Client: My target is a DUF4325 domain-containing protein from Anaerostipes hadrus: MMIQLKSFTKDAASRTKGLQLKTKLEHAIKEERNISVDFDGIDKFASPFFNNSFSALGIQYGFGTIEKIELLNISDNGKLVFDSSIENAKFLTMVKKSPLPL

The starting nanobody is: QVKLEESGGGLVQAGGSLRLSCAASERIFSASLVAWFRQAPGAEREFVAVITWLTGRTYYADSVKGRFTISRDNAKVTVYLQMNNLKREDTAVYFCAVEGWESAGIRPEDFGYWGQGTQVTVSS

The two are predicted to dock like this:
């Protein structure tokens, strides 16, 4: 299953568009499909988009599930924002599992 | 296959300091948590400290807070553990580990790549 971001958003920067992608990805994850996301035509990236899509699903379904999603045509800057979002979500998950409260 | 190599272990007197290094054979740290674990004889591996590779956030076990500092050098693809005011209870084999994509946490099973370890011995 391939999801073209440009079909429903001009950018990868907002929480609202992140949540829209989350819904599409979650449907495909529950159907156990091979997933790719195409960033062609997307030039703007910010953490709210990734925090509310890939990272939220990583927290919910495990990051191994998110690792299997192919990112097509993403710029170096976009990949950095994605990787930073995932890294922070992993950190928060680890802290939540810690025996000490935050 | 990715290789992690720890160095900097040795014998030190109580109250002394050591700096451990963990170098990777390639750029495997991106989007990852890099941690130090330790294992004393007859014990399970225990979490010591973790750093987020890209963003530099740190978390420490209570037993080492204020004495140990984890850091990284992105250009050298290296993570460090500065250990100050060492105590006999710090005697252990220290392991560098990288958290894989499968899970996130502070348990040994949450980490997919491990070094062979470096011995730290603290004498009285």

Where does it sit?

Consultant: On a helical patch. Numbering each chain sequentially, CDR1 meets target D83, K90 and M94, CDR2 gathers around target E87 and F91, and CDR3 reaches target F63, E67 and T93. All structures and outcomes here are computed, not measured.

Client: What do the substitutions A104Y and G105Y do?

Consultant: A104 rests against target K90 and T93, while G105 grazes target M94. Predicted affinity is essentially unchanged, so the starting design stays. Y104 hydrogen-bonds to the backbone of target G58 and G62, and Y105 meets target K97, but added contacts need not improve a design.

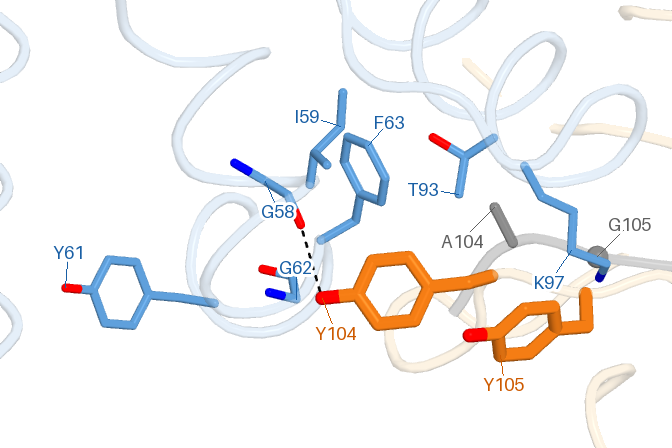
A104Y and G105Y near target G62, T93 and K97, with old side chains gray, new ones orange and target residues blue. Only one of the repeated predictions is pictured each time, with dashes for its possible hydrogen bonds; the text goes by what most predictions agree on, which may be fewer bonds.

Client: And L33N with W101F?

Consultant: L33 touches target K90 and M94; W101 spans target F63, E67, I86 and K90. The pair ranks far worse, with no reliable placement. Both substitutions reduce nonpolar surface, which may weaken packing.

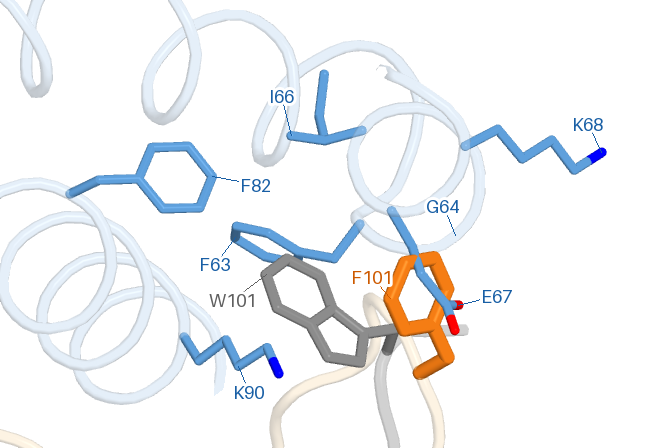
W101F overlaid on the earlier pose, near target F63, E67 and K90.

Client: S30F with L54A?

Consultant: S30 hydrogen-bonds to target D83, and L54 lies against target L80, D83 and E87. Predicted affinity decreases sharply, and the pose is uncertain. Losing either serine's hydroxyl or leucine's packing could be responsible.

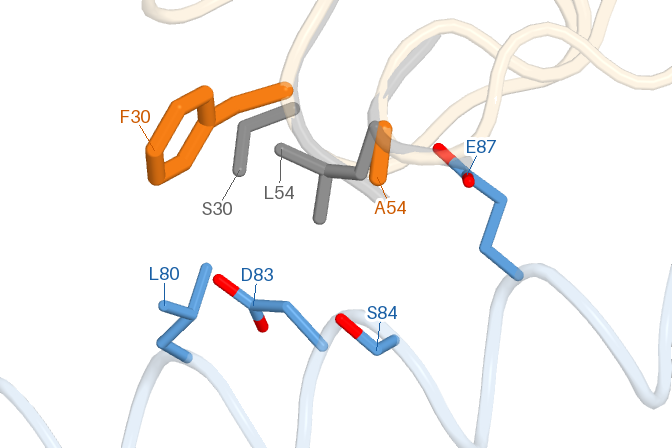
S30F and L54A overlaid on the earlier pose, near target L80, D83 and E87.

Client: What about A31P with W101R?

Consultant: A31 touches target D83 and makes a backbone hydrogen bond to target K90; W101 covers the patch around target F63. This step ranks better and becomes the best design so far. P31 fits against target D83, I86 and E87, while R101 finds no stable partner. Proline may stiffen CDR1, though neither substitution is isolated.

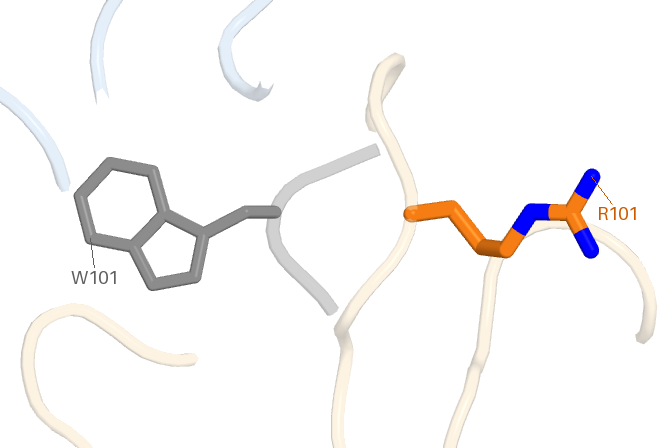
W101R, with the old binder overlaid on the new pose.

Client: E99S with I106G?

Consultant: E99 forms a salt bridge with target K90, and I106 leans on target M94. Predicted affinity increases, and both carry forward. The smaller residues only brush those partners, but binder F47 now meets target M94 and binder R101 pairs with target E67. Trimming CDR3 may let neighboring residues settle closer.

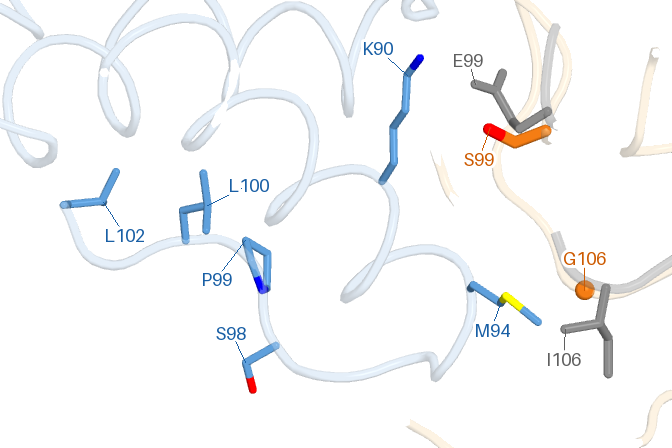
E99S and I106G near target K90, M94 and S98.

Client: L33Y alone?

Consultant: L33 now contacts target K90, F91 and M94. Tyrosine is predicted to be tolerated, ranking about level, and is not kept. Y33 retains only target M94, so the contacts do not explain the tie.

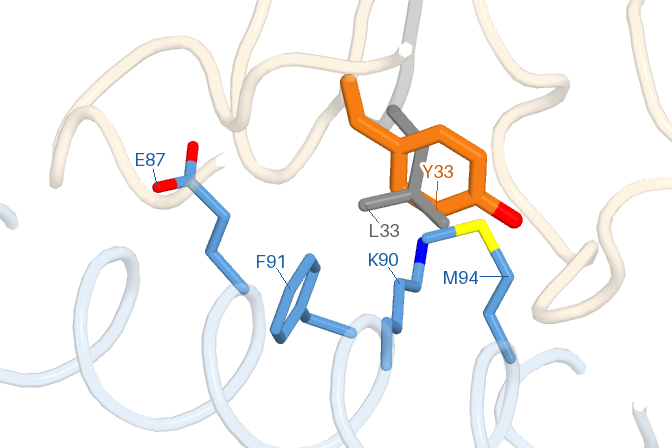
L33Y near target K90, F91 and M94.

Client: W53N with T55R?

Consultant: W53 and T55 both make backbone hydrogen bonds to target E87, and T55 adds one from its side chain. The result is inferior by the score. The backbone bonds survive but the hydroxyl's is gone, suggesting that a positive charge may not replace it.

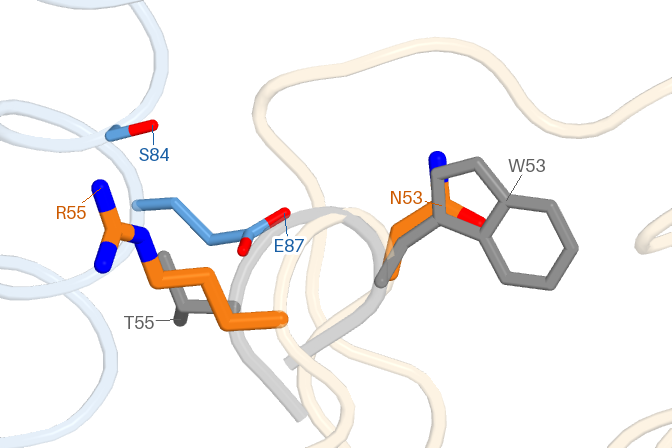
W53N and T55R near target S84 and E87.

Client: How about T52I with T58L?

Consultant: T52 sits against target E87 and F91, while T58 skims the latter. This variant is far less likely to bind, by the model, and has no dependable pose. Isoleucine may crowd the polar pocket around target E87, although T58L could contribute.

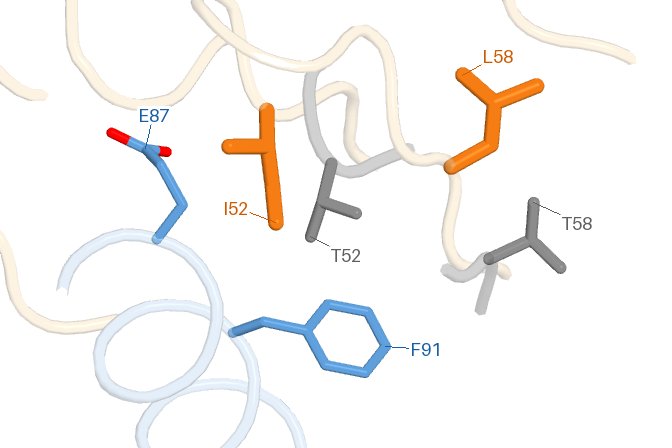
T52I and T58L near target E87 and F91.

Client: R107G?

Consultant: R107 has no consistent contact with the target. The substitution ranks worse. Glycine has none either, but binder A104 loses target K90, perhaps because the loop becomes more flexible.

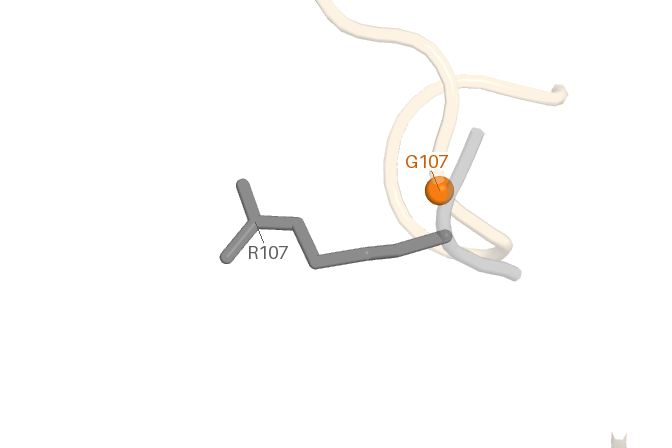
R107G in the binder.

Client: R57N with E102K?

Consultant: R57 lies on target F91, and E102 lightly touches target G62, F63 and G64. Predicted affinity holds about steady, so neither is adopted. N57 keeps target F91 and hydrogen-bonds to target N88, while K102 meets target G64, apparently without net benefit.

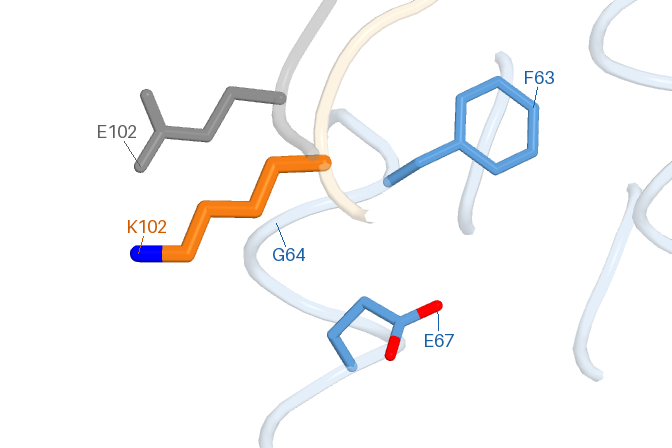
E102K near target F63, G64 and E67.

Client: A104D with F111V?

Consultant: A104 nestles against target F63, K90 and T93; F111 has no lasting target contact. This step is predicted to be damaging. The pose shifts, D104 only grazes target Y61 through T65, and binder R101 loses its salt bridge. Aspartate may be costly to bury, or valine may support the loop poorly.

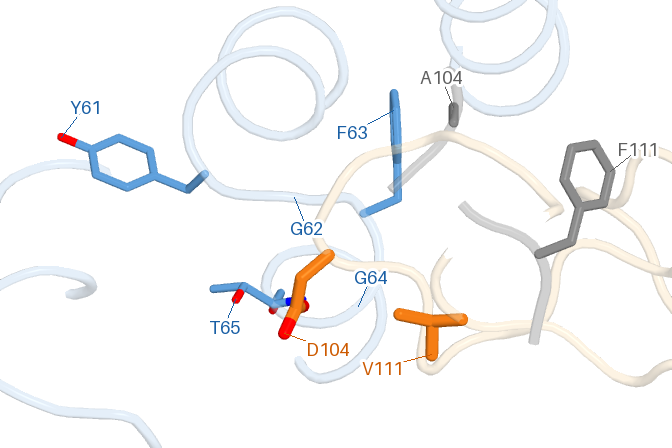
A104D and F111V near target Y61 through T65, with the old binder overlaid on the new pose.

Client: T55G with G106I?

Consultant: T55 bonds to target E87 through backbone and side chain, and G106 just reaches target M94. Predicted affinity decreases. G55 keeps only the backbone bond. The restored I106 contacts target M94 and S98, while binder L33 and F47 lose that methionine. Either the missing hydroxyl or the added bulk could explain the drop.

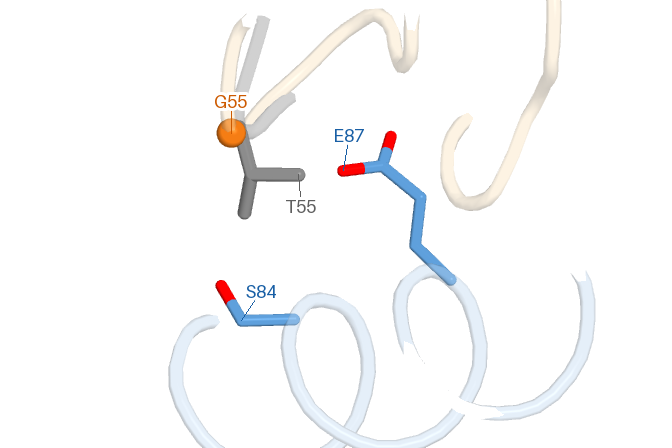
T55G near target S84 and E87.

Client: L33G with R57E?

Consultant: Both original residues touch target F91, and L33 also meets target K90 and M94. The variant ranks far worse than the best design so far and cannot be placed reliably. Glycine may leave a cavity, and glutamate may be repelled by target E87.

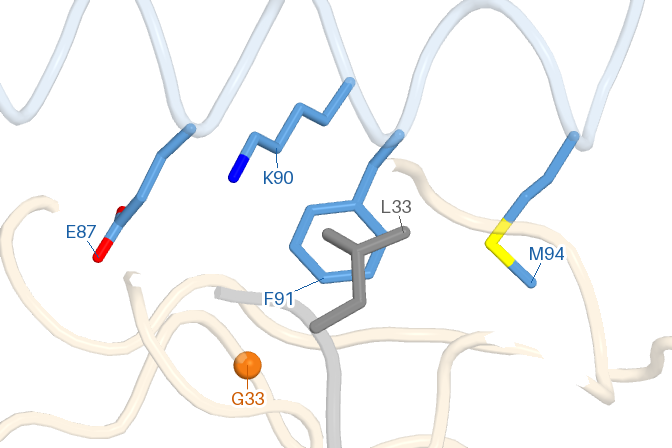
L33G near target K90, F91 and M94.

Client: P31L with L54M?

Consultant: P31 contacts target D83 and K90, and L54 contacts target D83 and E87. The pair is far inferior by the score. Both replacements still reach target D83, but the pose moves, binder W53 loses its bond to target E87, and binder A104 leaves target K90. The longer side chains may push the loops out of register.

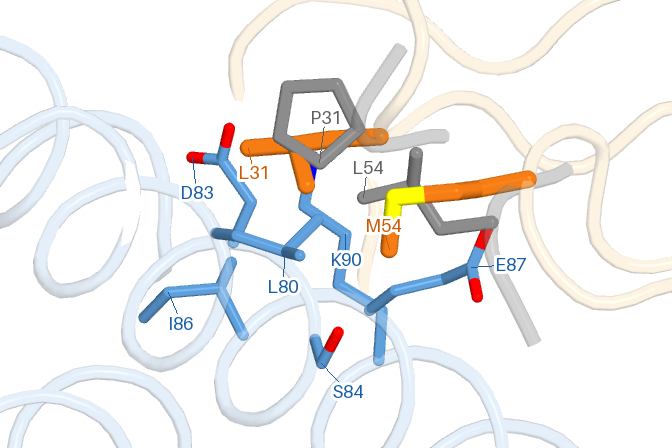
P31L and L54M near target D83, I86 and E87.

Client: What does G100R do?

Consultant: G100 makes only glancing contact with target K90. The substitution is predicted to be advantageous and is kept. R100 also just brushes that lysine, while binder S30 gains packing against target D83 and binder L33 loses target M94. These contacts offer no clear explanation.

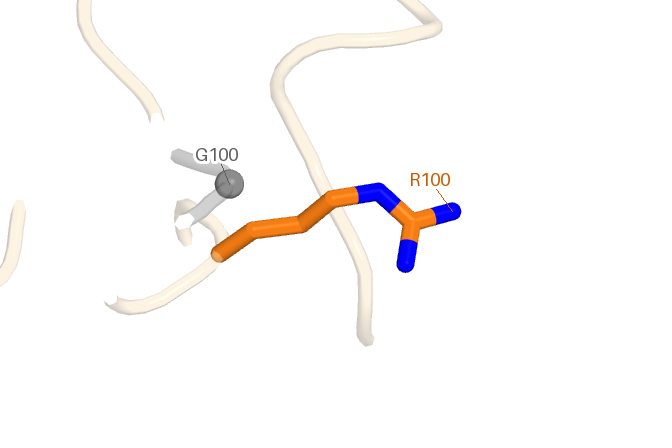
G100R in the binder.

Client: And E102Y?

Consultant: E102 now skims target F63, G64 and K90. Tyrosine ranks worse, so glutamate stays. Y102 lies against target F63 and E67, and binder L33 regains target M94; this extra packing leaves the decline unexplained.

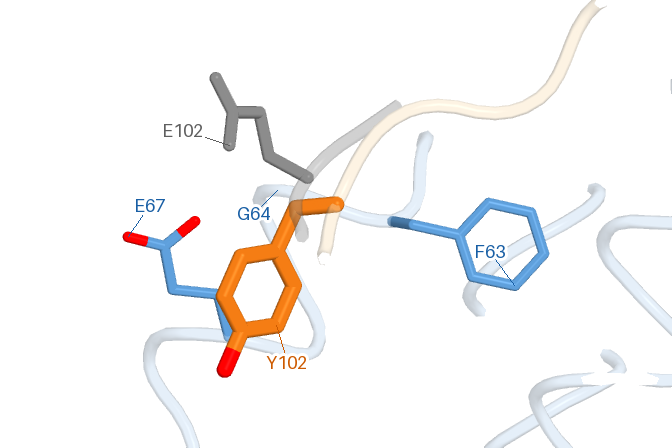
E102Y near target F63, G64 and E67.

Client: Which design is best overall?

Consultant: The one carrying A31P, E99S, G100R, W101R and I106G. It ranks far better than the start and has a confidently predicted interface: QVKLEESGGGLVQAGGSLRLSCAASERIFSPSLVAWFRQAPGAEREFVAVITWLTGRTYYADSVKGRFTISRDNAKVTVYLQMNNLKREDTAVYFCAVSRRESAGGRPEDFGYWGQGTQVTVSS

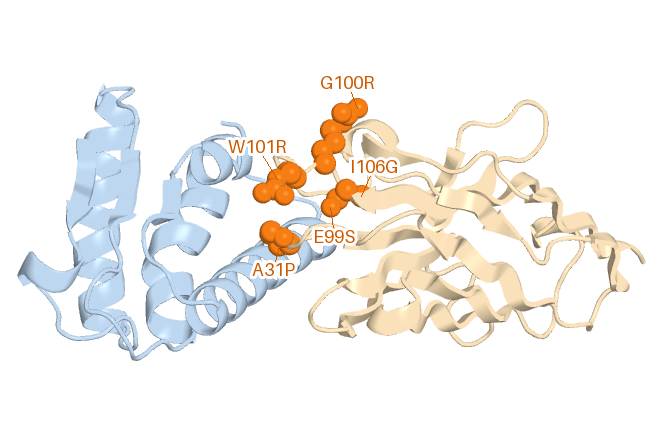
The final complex, with the target pale blue, the binder pale orange and substituted side chains as orange spheres.

Client: What does this target want from a binder?

Consultant: The predictions favor a CDR2 that holds target E87 through backbone hydrogen bonds from binder positions 53 to 55, with small, polar threonines at 52 and 55 and leucine at 54. Binder P31 offers a compact surface to target D83 and I86. Nonpolar and aromatic binder residues L33, F47, V50 and Y59 cover target F91, M94 and V95, with tyrosine tolerated at 33.

In CDR3, they favor small residues at 99, 104 and 106, arginines at 100, 101 and 107, and glutamate over tyrosine at 102. Of those arginines, only R101 has a clear partner, target E67.

They disfavor shrinking binder L33, enlarging P31 or T52, removing the T55 hydroxyl and placing an acid at 57 or 104. Those warnings come from paired substitutions, so each is tentative; the preferences for binder R100, R107 and E102 rest on single substitutions.